Student: How can a nanobody grip a site where greasy side chains lie among amides and charges that need partners once water is displaced? That is the problem on ketopantoate hydroxymethyltransferase.

Target: MITNDLILDTTSFVKGKLKKITLNGSFEVTGFTVTQDKNLLFVKFSVSPTDVQLINLIEIRDSESTVVSSSVVYVPINSETIIKHTITIKEG

Starting nanobody: QVQLQESGGGLVQPGGSLRLSCAASGSTSGINNMGWYRQDPGKGRELVALITLDGRAAYAGSVKGRFTISRDNAKNTVYLEMSSLKPEDTAVYYCNAIVADSRGRQPPFWGQGTQVTVSS

Modelled complex:
């Protein structure tokens, strides 16, 4: 079991690597914010139903477009929507 | 417009296997994610598996290790290999595709569904 301080440091390291968000494997989000609370990262961005009507995959990528976080979801988009997506850092 | 046609559903005994197929036709050049969802009567659709255009697969926890999703991009077809089937896998299975259009939007398209019944 790794220490809580190491989990928090790892979470902060992951936060620094979040450079790009893609939805459904391809649609690139323009603009997002990330805040940290303990081992949680809260990612916030807006989605227009004119762009995406169903989100089934949220991927966060680094500056080289390598996937850092991958989350399978089911989020229908019927109106302008602010998405608040949580990433939890925990030992595997 | 994309049309999705599922096949391969049916009745099977517990522990059995089925292979679902879903062929896409129409304006298929924009297809990105394809996947399988399932639905019990009176409930919402739940993810079973999805696969990205470049072949990255993701699975619901309840089917990991038993189901395998794959796709043939040349045929615009997605497959779900189901093994070690359980009664709780009984549902209507829907094919889904996320399709980018010429304006860069990503609307979802759905098939009509195929029934899978695992009877004990």
């Amino acid at each position: 079991m790794i220490t809580n301080d190491l989990i928090l440091d790892t979470t902060s390291f992951v936060k620094g690597k979040l450079k790009k968000i893609t939805l459904n494997g391809s649609f690139e989000v323009t603009g997002f914010t990330v805040t940290q609370d303990k081992n949680l990262l809260f990612v916030k961005f807006s989605v227009s139903p004119t762009d995406v009507q169903l989100i089934n995959l949220i991927e966060i990528r680094d500056s080289e477009s390598t996937v850092v976080s991958s989350s399978v979801v089911y989020v229908p988009i019927n109106s302008e929507t602010i998405i608040k997506h949580t990433i939890t850092i925990k030992e595997g | 417009q994309v049309q999705l046609q599922e096949s391969g559903g049916g009745l099977v005994q517990p522990g059995g296997s089925l292979r679902l197929s879903c062929a896409a036709s129409g304006s298929t050049s924009g297809i990105n994610n394809m996947g399988w969802y399932r639905q019990d009567p009176g409930k919402g659709r739940e993810l079973v598996a999805l696969i990205t255009l470049d072949g990255r697969a993701a699975y619901a926890g309840s089917v990991k290790g038993r189901f395998t999703i794959s796709r043939d991009n040349a045929k615009n077809t997605v497959y779900l290999e189901m093994s070690s089937l359980k009664p709780e896998d009984t549902a209507v299975y829907y094919c889904n595709a996320i399709v980018a259009d010429s304006r860069g939007r990503q609307p979802p398209f759905w098939g009509q569904g195929t029934q899978v019944t695992v009877s004990s």

Tutor: Numbering sequentially along each chain, the starting binder covers target V72 and Y74 with framework residues, hydrogen-bonds to target N24, S26 and N56 through CDR1, and lays CDR3 along target residues 50 to 54. All structures and binding effects here are computed, so experiments might show something different.

Student: Does the N33->Q/I98->T/Q106->A/P108->L candidate bind less well than the start?

Tutor: Yes, far less well, by prediction. The original N33 and Q106 supply hydrogen bonds, while I98 and P108 rest against target L54. The candidate has no reliable placement, so no single substitution can be blamed.

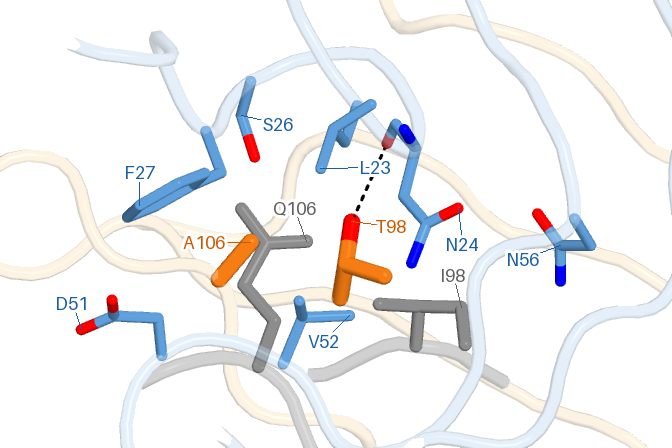
Q106->A and I98->T near target N24, S26 and D51, with old side chains gray, new ones orange and target residues blue. Only one of the repeated predictions is pictured each time, with dashes for its possible hydrogen bonds; the discussion ignores those that don't recur across predictions.

Student: Does L50->T/I98->L improve on the start?

Tutor: No, predicted binding declines sharply. Binder L50 normally covers target N56 and V72, and I98 meets target N24 and L54. Changing size and branching may spoil that fit, but the new arrangement is uncertain.

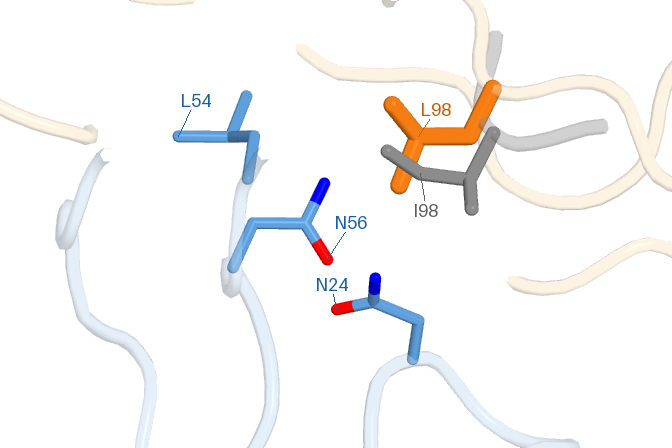
I98->L beside target N24, L54 and N56.

Student: Does Q106->G weaken the interaction?

Tutor: No, the modelled interaction tightens, making this the current lead. Glycine gives up a hydrogen bond to target S26 but keeps the backbone pairing with target D51. Binder N32 also loses its bond to S26, and binder R105 shifts from target T50 to F27. Glycine's flexibility may let CDR3 settle more comfortably.

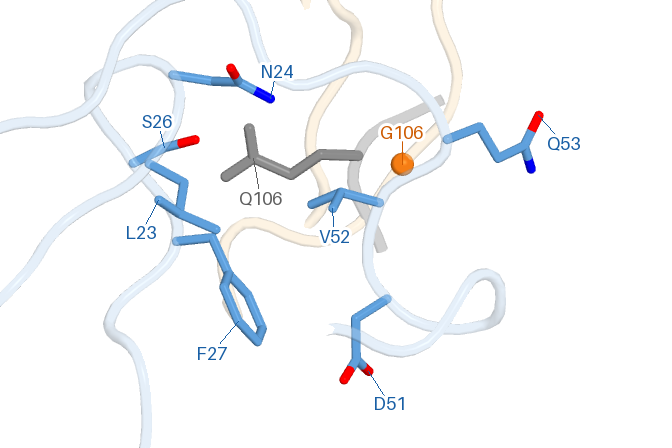
Q106->G near target S26, F27 and D51.

Student: On that lead, is N32->Y/N33->W/G104->D/P107->I neutral?

Tutor: No, it is predicted to be very detrimental. Binder N33 bridges the backbone of target N24 and target N56, whereas the other three only graze the surface. Tryptophan probably cannot reproduce that bridge, though there is no dependable structure to check.

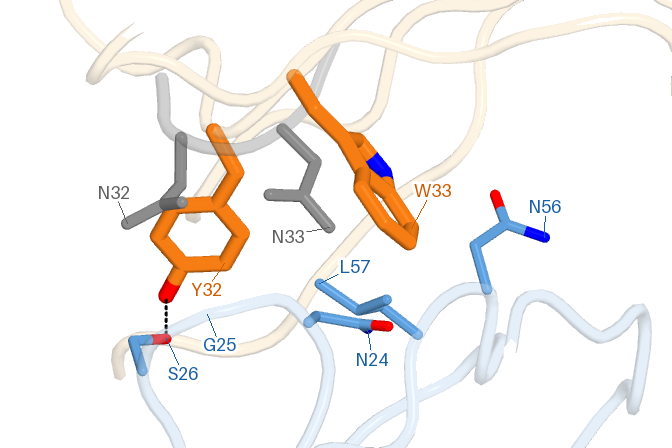
N33->W and N32->Y near target N24, S26 and N56.

Student: What is the expected outcome of A100->G/G104->A/G106->R/P108->K?

Tutor: Probably much diminished binding. In the lead, G106 pairs with the backbone of target D51, and P108 sits against target Q53 and L54. Replacing glycine and proline may reshape CDR3, but the candidate's position is unresolved.

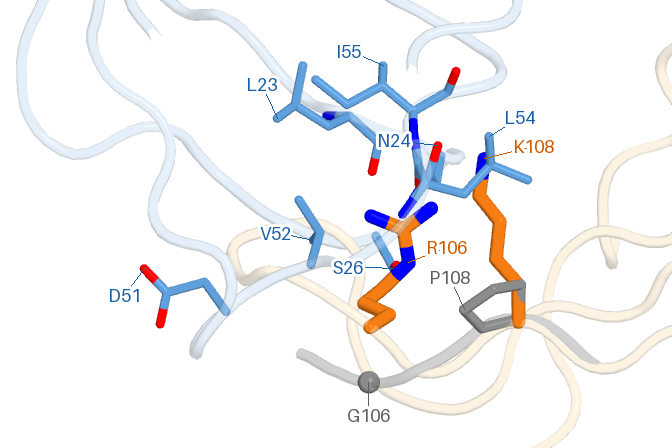
G106->R and P108->K, overlaid on the earlier design's pose, near target D51 and L54.

Student: Does G30->N/I31->L/A58->F/I98->E retain, exceed or fall short of the current lead's binding?

Tutor: It exceeds it in the prediction, and all four substitutions carry forward. Binder F58 reaches target L57 as well as V72, covering more hydrophobic surface than alanine. Binder E98 still leans on target N24 and adds hydrogen bonds to it and target N56, a carboxylate suiting these amides. Binder residues 30 and 31 make no lasting contact, but the credit cannot be divided.

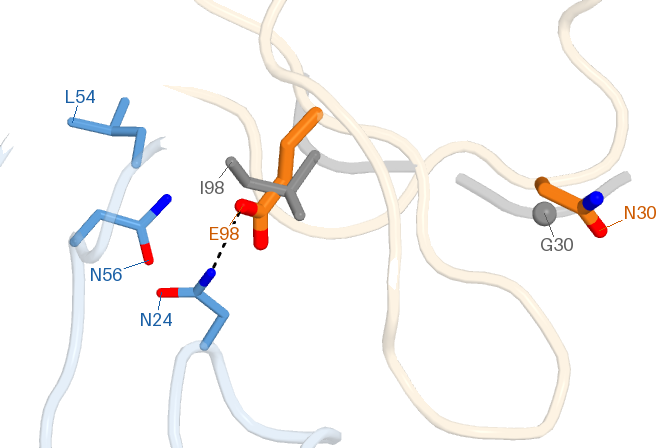
I98->E and G30->N, with target N24, L54 and N56.

Student: Does N33->Y/G104->I bind less well than this new lead?

Tutor: Yes, it is expected to bind far less well, and no convincing complex emerges. A ring replaces the binder's bridging amide, and isoleucine adds bulk where glycine skims target S26 and F27. Either could crowd the interface.

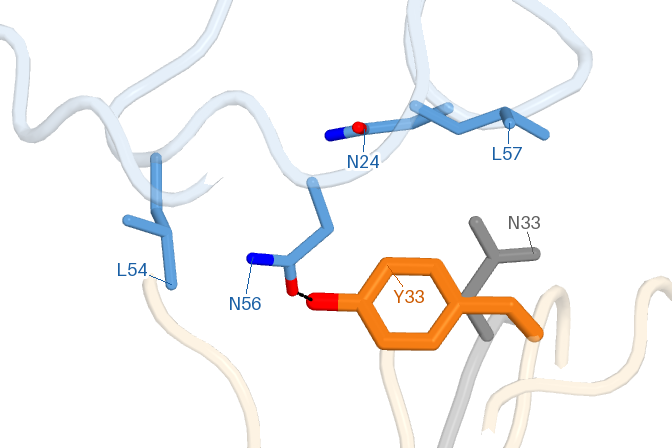
N33->Y near target N24 and N56.

Student: Does N33->L/G104->Q improve binding?

Tutor: No, computed binding declines. Leucine touches target N24 and N56 without asparagine's hydrogen bonds, and binder Q104 finds no steady partner. Binder Y37 and R105 gain hydrogen bonds while E98 and G106 lose one each. Similar size at position 33 may not make up for lost polarity.

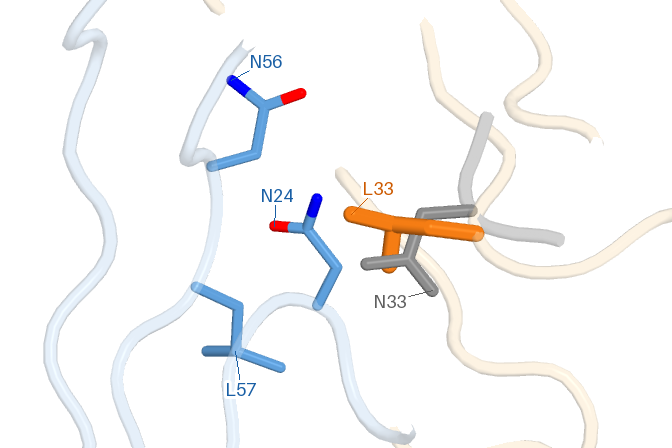
N33->L beside target N24, N56 and L57.

Student: Does N32->G/N33->V/N96->F/P107->I weaken the interaction?

Tutor: Yes, it weakens in the model. Binder F96 lies more fully against target L54 and N56, as does I107 against target Q53. However, binder positions 32 and 33 both lose hydrogen bonds to the backbone of target N24, which may outweigh the extra packing.

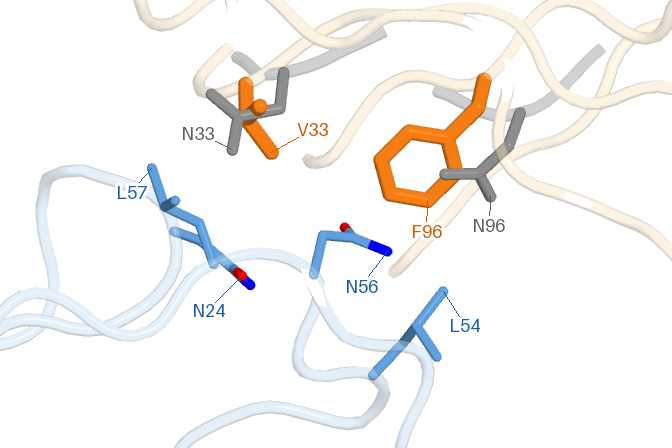
N33->V and N96->F near target N24, L54 and N56.

Student: Is L53->P/P107->R neutral?

Tutor: No, it is predicted to be beneficial and becomes the current lead. Binder R107 settles against target Q53, which proline only brushed, and binder G106 gains a backbone bond to that residue. Binder E98 loses its bond to target N56, so that bond appears dispensable. Binder position 53 has no steady contact before or after, so any contribution is probably indirect.

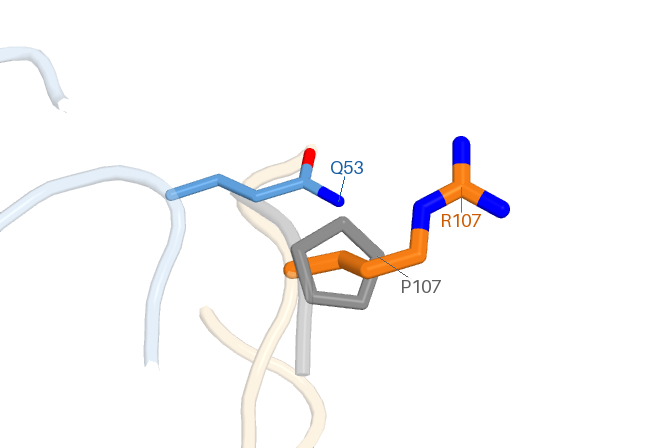
P107->R beside target Q53.

Student: What should we expect from N33->Q/G104->V?

Tutor: Probably greatly diminished binding. Binder Q33 keeps the bond to target N56 but loses the one to the backbone of target N24, suggesting that amide reach matters. Meanwhile, binder V104 meets target Q53 and binder R105 loses its packing against target D51, so CDR3 may share the blame.

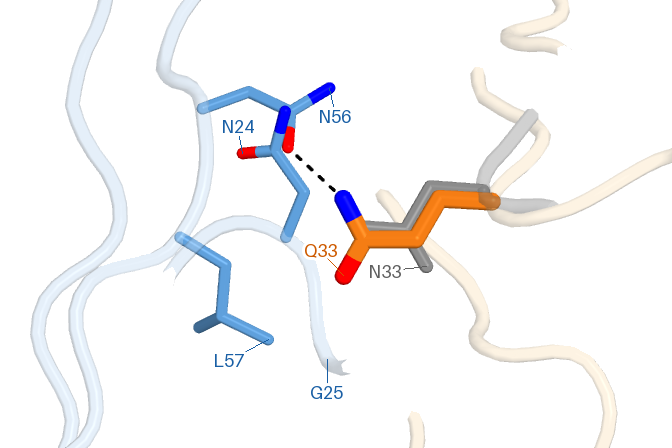
N33->Q near target N24 and N56.

Student: Does F58->Y/R103->W/R105->H/P108->F match, exceed or fall short of the current lead?

Tutor: Its predicted binding falls far short. The substituted positions keep their contacts, and F108 adds a backbone hydrogen bond to target Q53. Binder G106 loses its bond to Q53 and binder W110 slips off target L54, but the contacts hardly explain so large a drop.

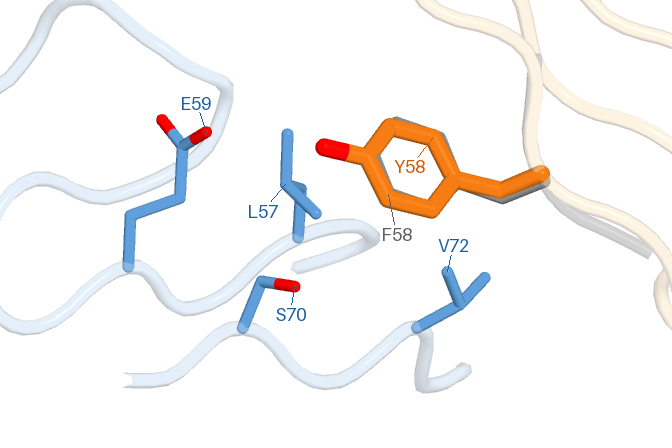
F58->Y near target L57 and V72.

Student: Does F58->D/E98->L/A100->L/R107->K bind less well?

Tutor: Yes, far less well in the prediction. Aspartate brings charge where phenylalanine covers target L57 and V72, and leucine cannot replace binder E98's hydrogen bond to target N24. Both are plausible costs, though the candidate cannot be placed reliably.

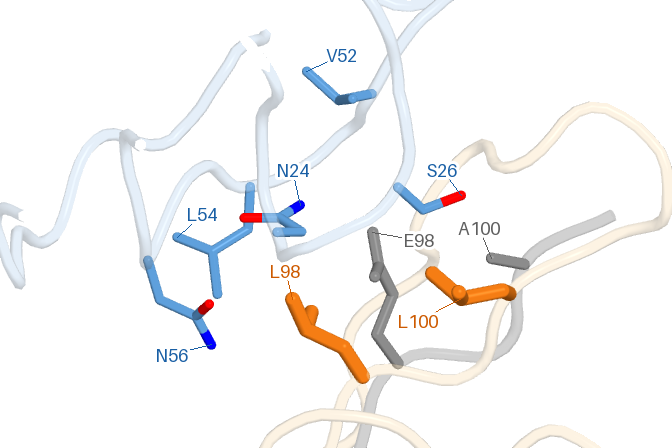
E98->L and A100->L near target N24, S26 and L54.

Student: Does N32->Y/R56->N/F58->W/R103->E improve binding?

Tutor: No, modelled binding declines steeply. The substitutions remove binder R56, which forms a salt bridge with target E59, and binder N32, which in this lead bonds to target N24 and S26. Without a trustworthy complex, the cause stays open.

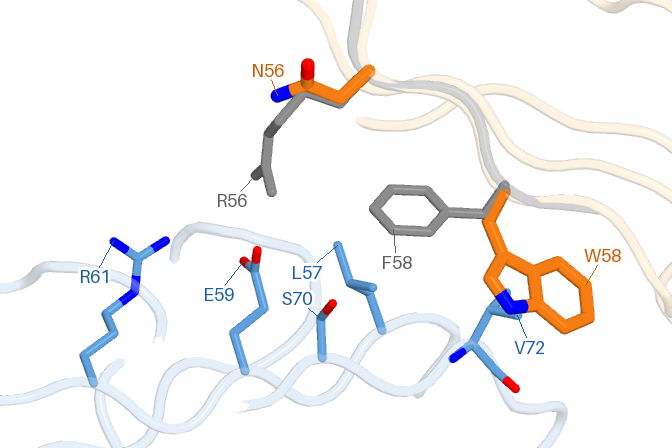
F58->W and R56->N, overlaid on the earlier design's pose, near target L57, E59 and V72.

Student: Does R56->G alone weaken the interaction?

Tutor: Yes, it is predicted to. Glycine loses the salt bridge to target E59, with no contact changes elsewhere. Arginine therefore seems worth having despite the like charge of nearby target R61.

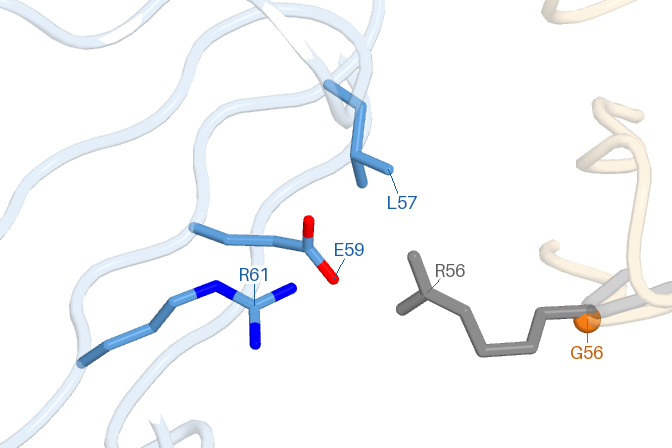
R56->G near target E59 and R61.

Student: Is N33->S/R105->W neutral?

Tutor: No, the computed effect is strongly detrimental, with no clear binding geometry. Serine may be too short to bridge target N24 and N56, and tryptophan may fit poorly where flexible arginine lies against target F27 and D51.

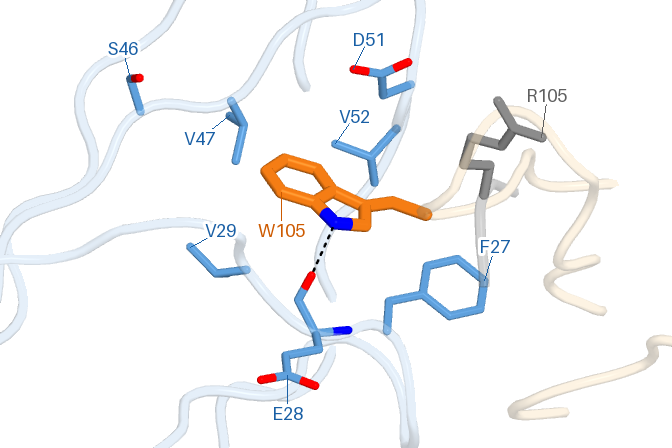
R105->W near target F27 and D51.

Student: What is the expected outcome of E98->Y?

Tutor: Probably about unchanged binding, so the lead keeps E98. Tyrosine preserves the hydrogen bond and packing with target N24, and picks up target L54 as binder W110 loses it. Negative charge seems unnecessary here.

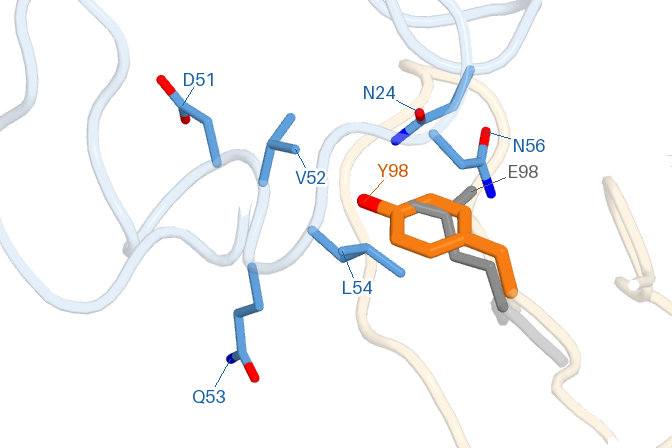
E98->Y near target N24 and L54.

Student: Which design is best overall?

Tutor: The one carrying G30->N/I31->L/L53->P/A58->F/I98->E/Q106->G/P107->R. It is predicted to bind far better than the start, with moderate confidence in its interface.

Its sequence: QVQLQESGGGLVQPGGSLRLSCAASGSTSNLNNMGWYRQDPGKGRELVALITPDGRAFYAGSVKGRFTISRDNAKNTVYLEMSSLKPEDTAVYYCNAEVADSRGRGRPFWGQGTQVTVSS

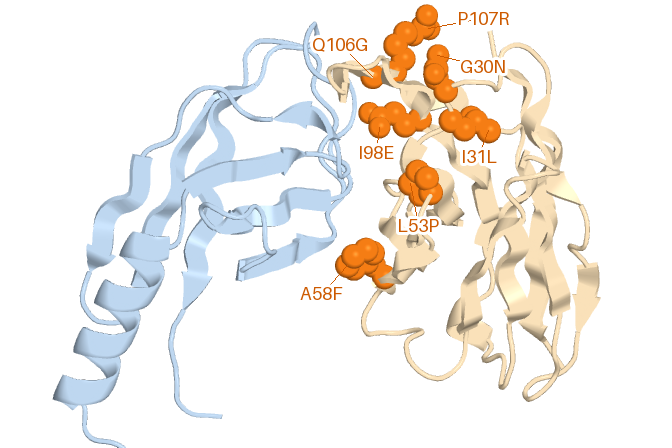
The final complex, with the target pale blue, the binder pale orange and side chains that differ from the start as orange spheres.

Student: What does this target want from a binder?

Tutor: The predictions favor polar partners for target N24 and N56: asparagines at binder positions 32 and 33, and glutamate or tyrosine at 98. They favor binder R56 opposite target E59, and binder F58 over target L57 and V72, with framework Y37, R45, L47 and W110 covering target V72, Y74 and L54. In CDR3, they favor G106 pairing with the backbone of target D51 and Q53, flanked by R105, R107 and P108.

They argue against stripping the side chain from binder R56. Every candidate replacing binder N33, G104 or P108 also fares worse, although always alongside other substitutions, so those warnings are less certain.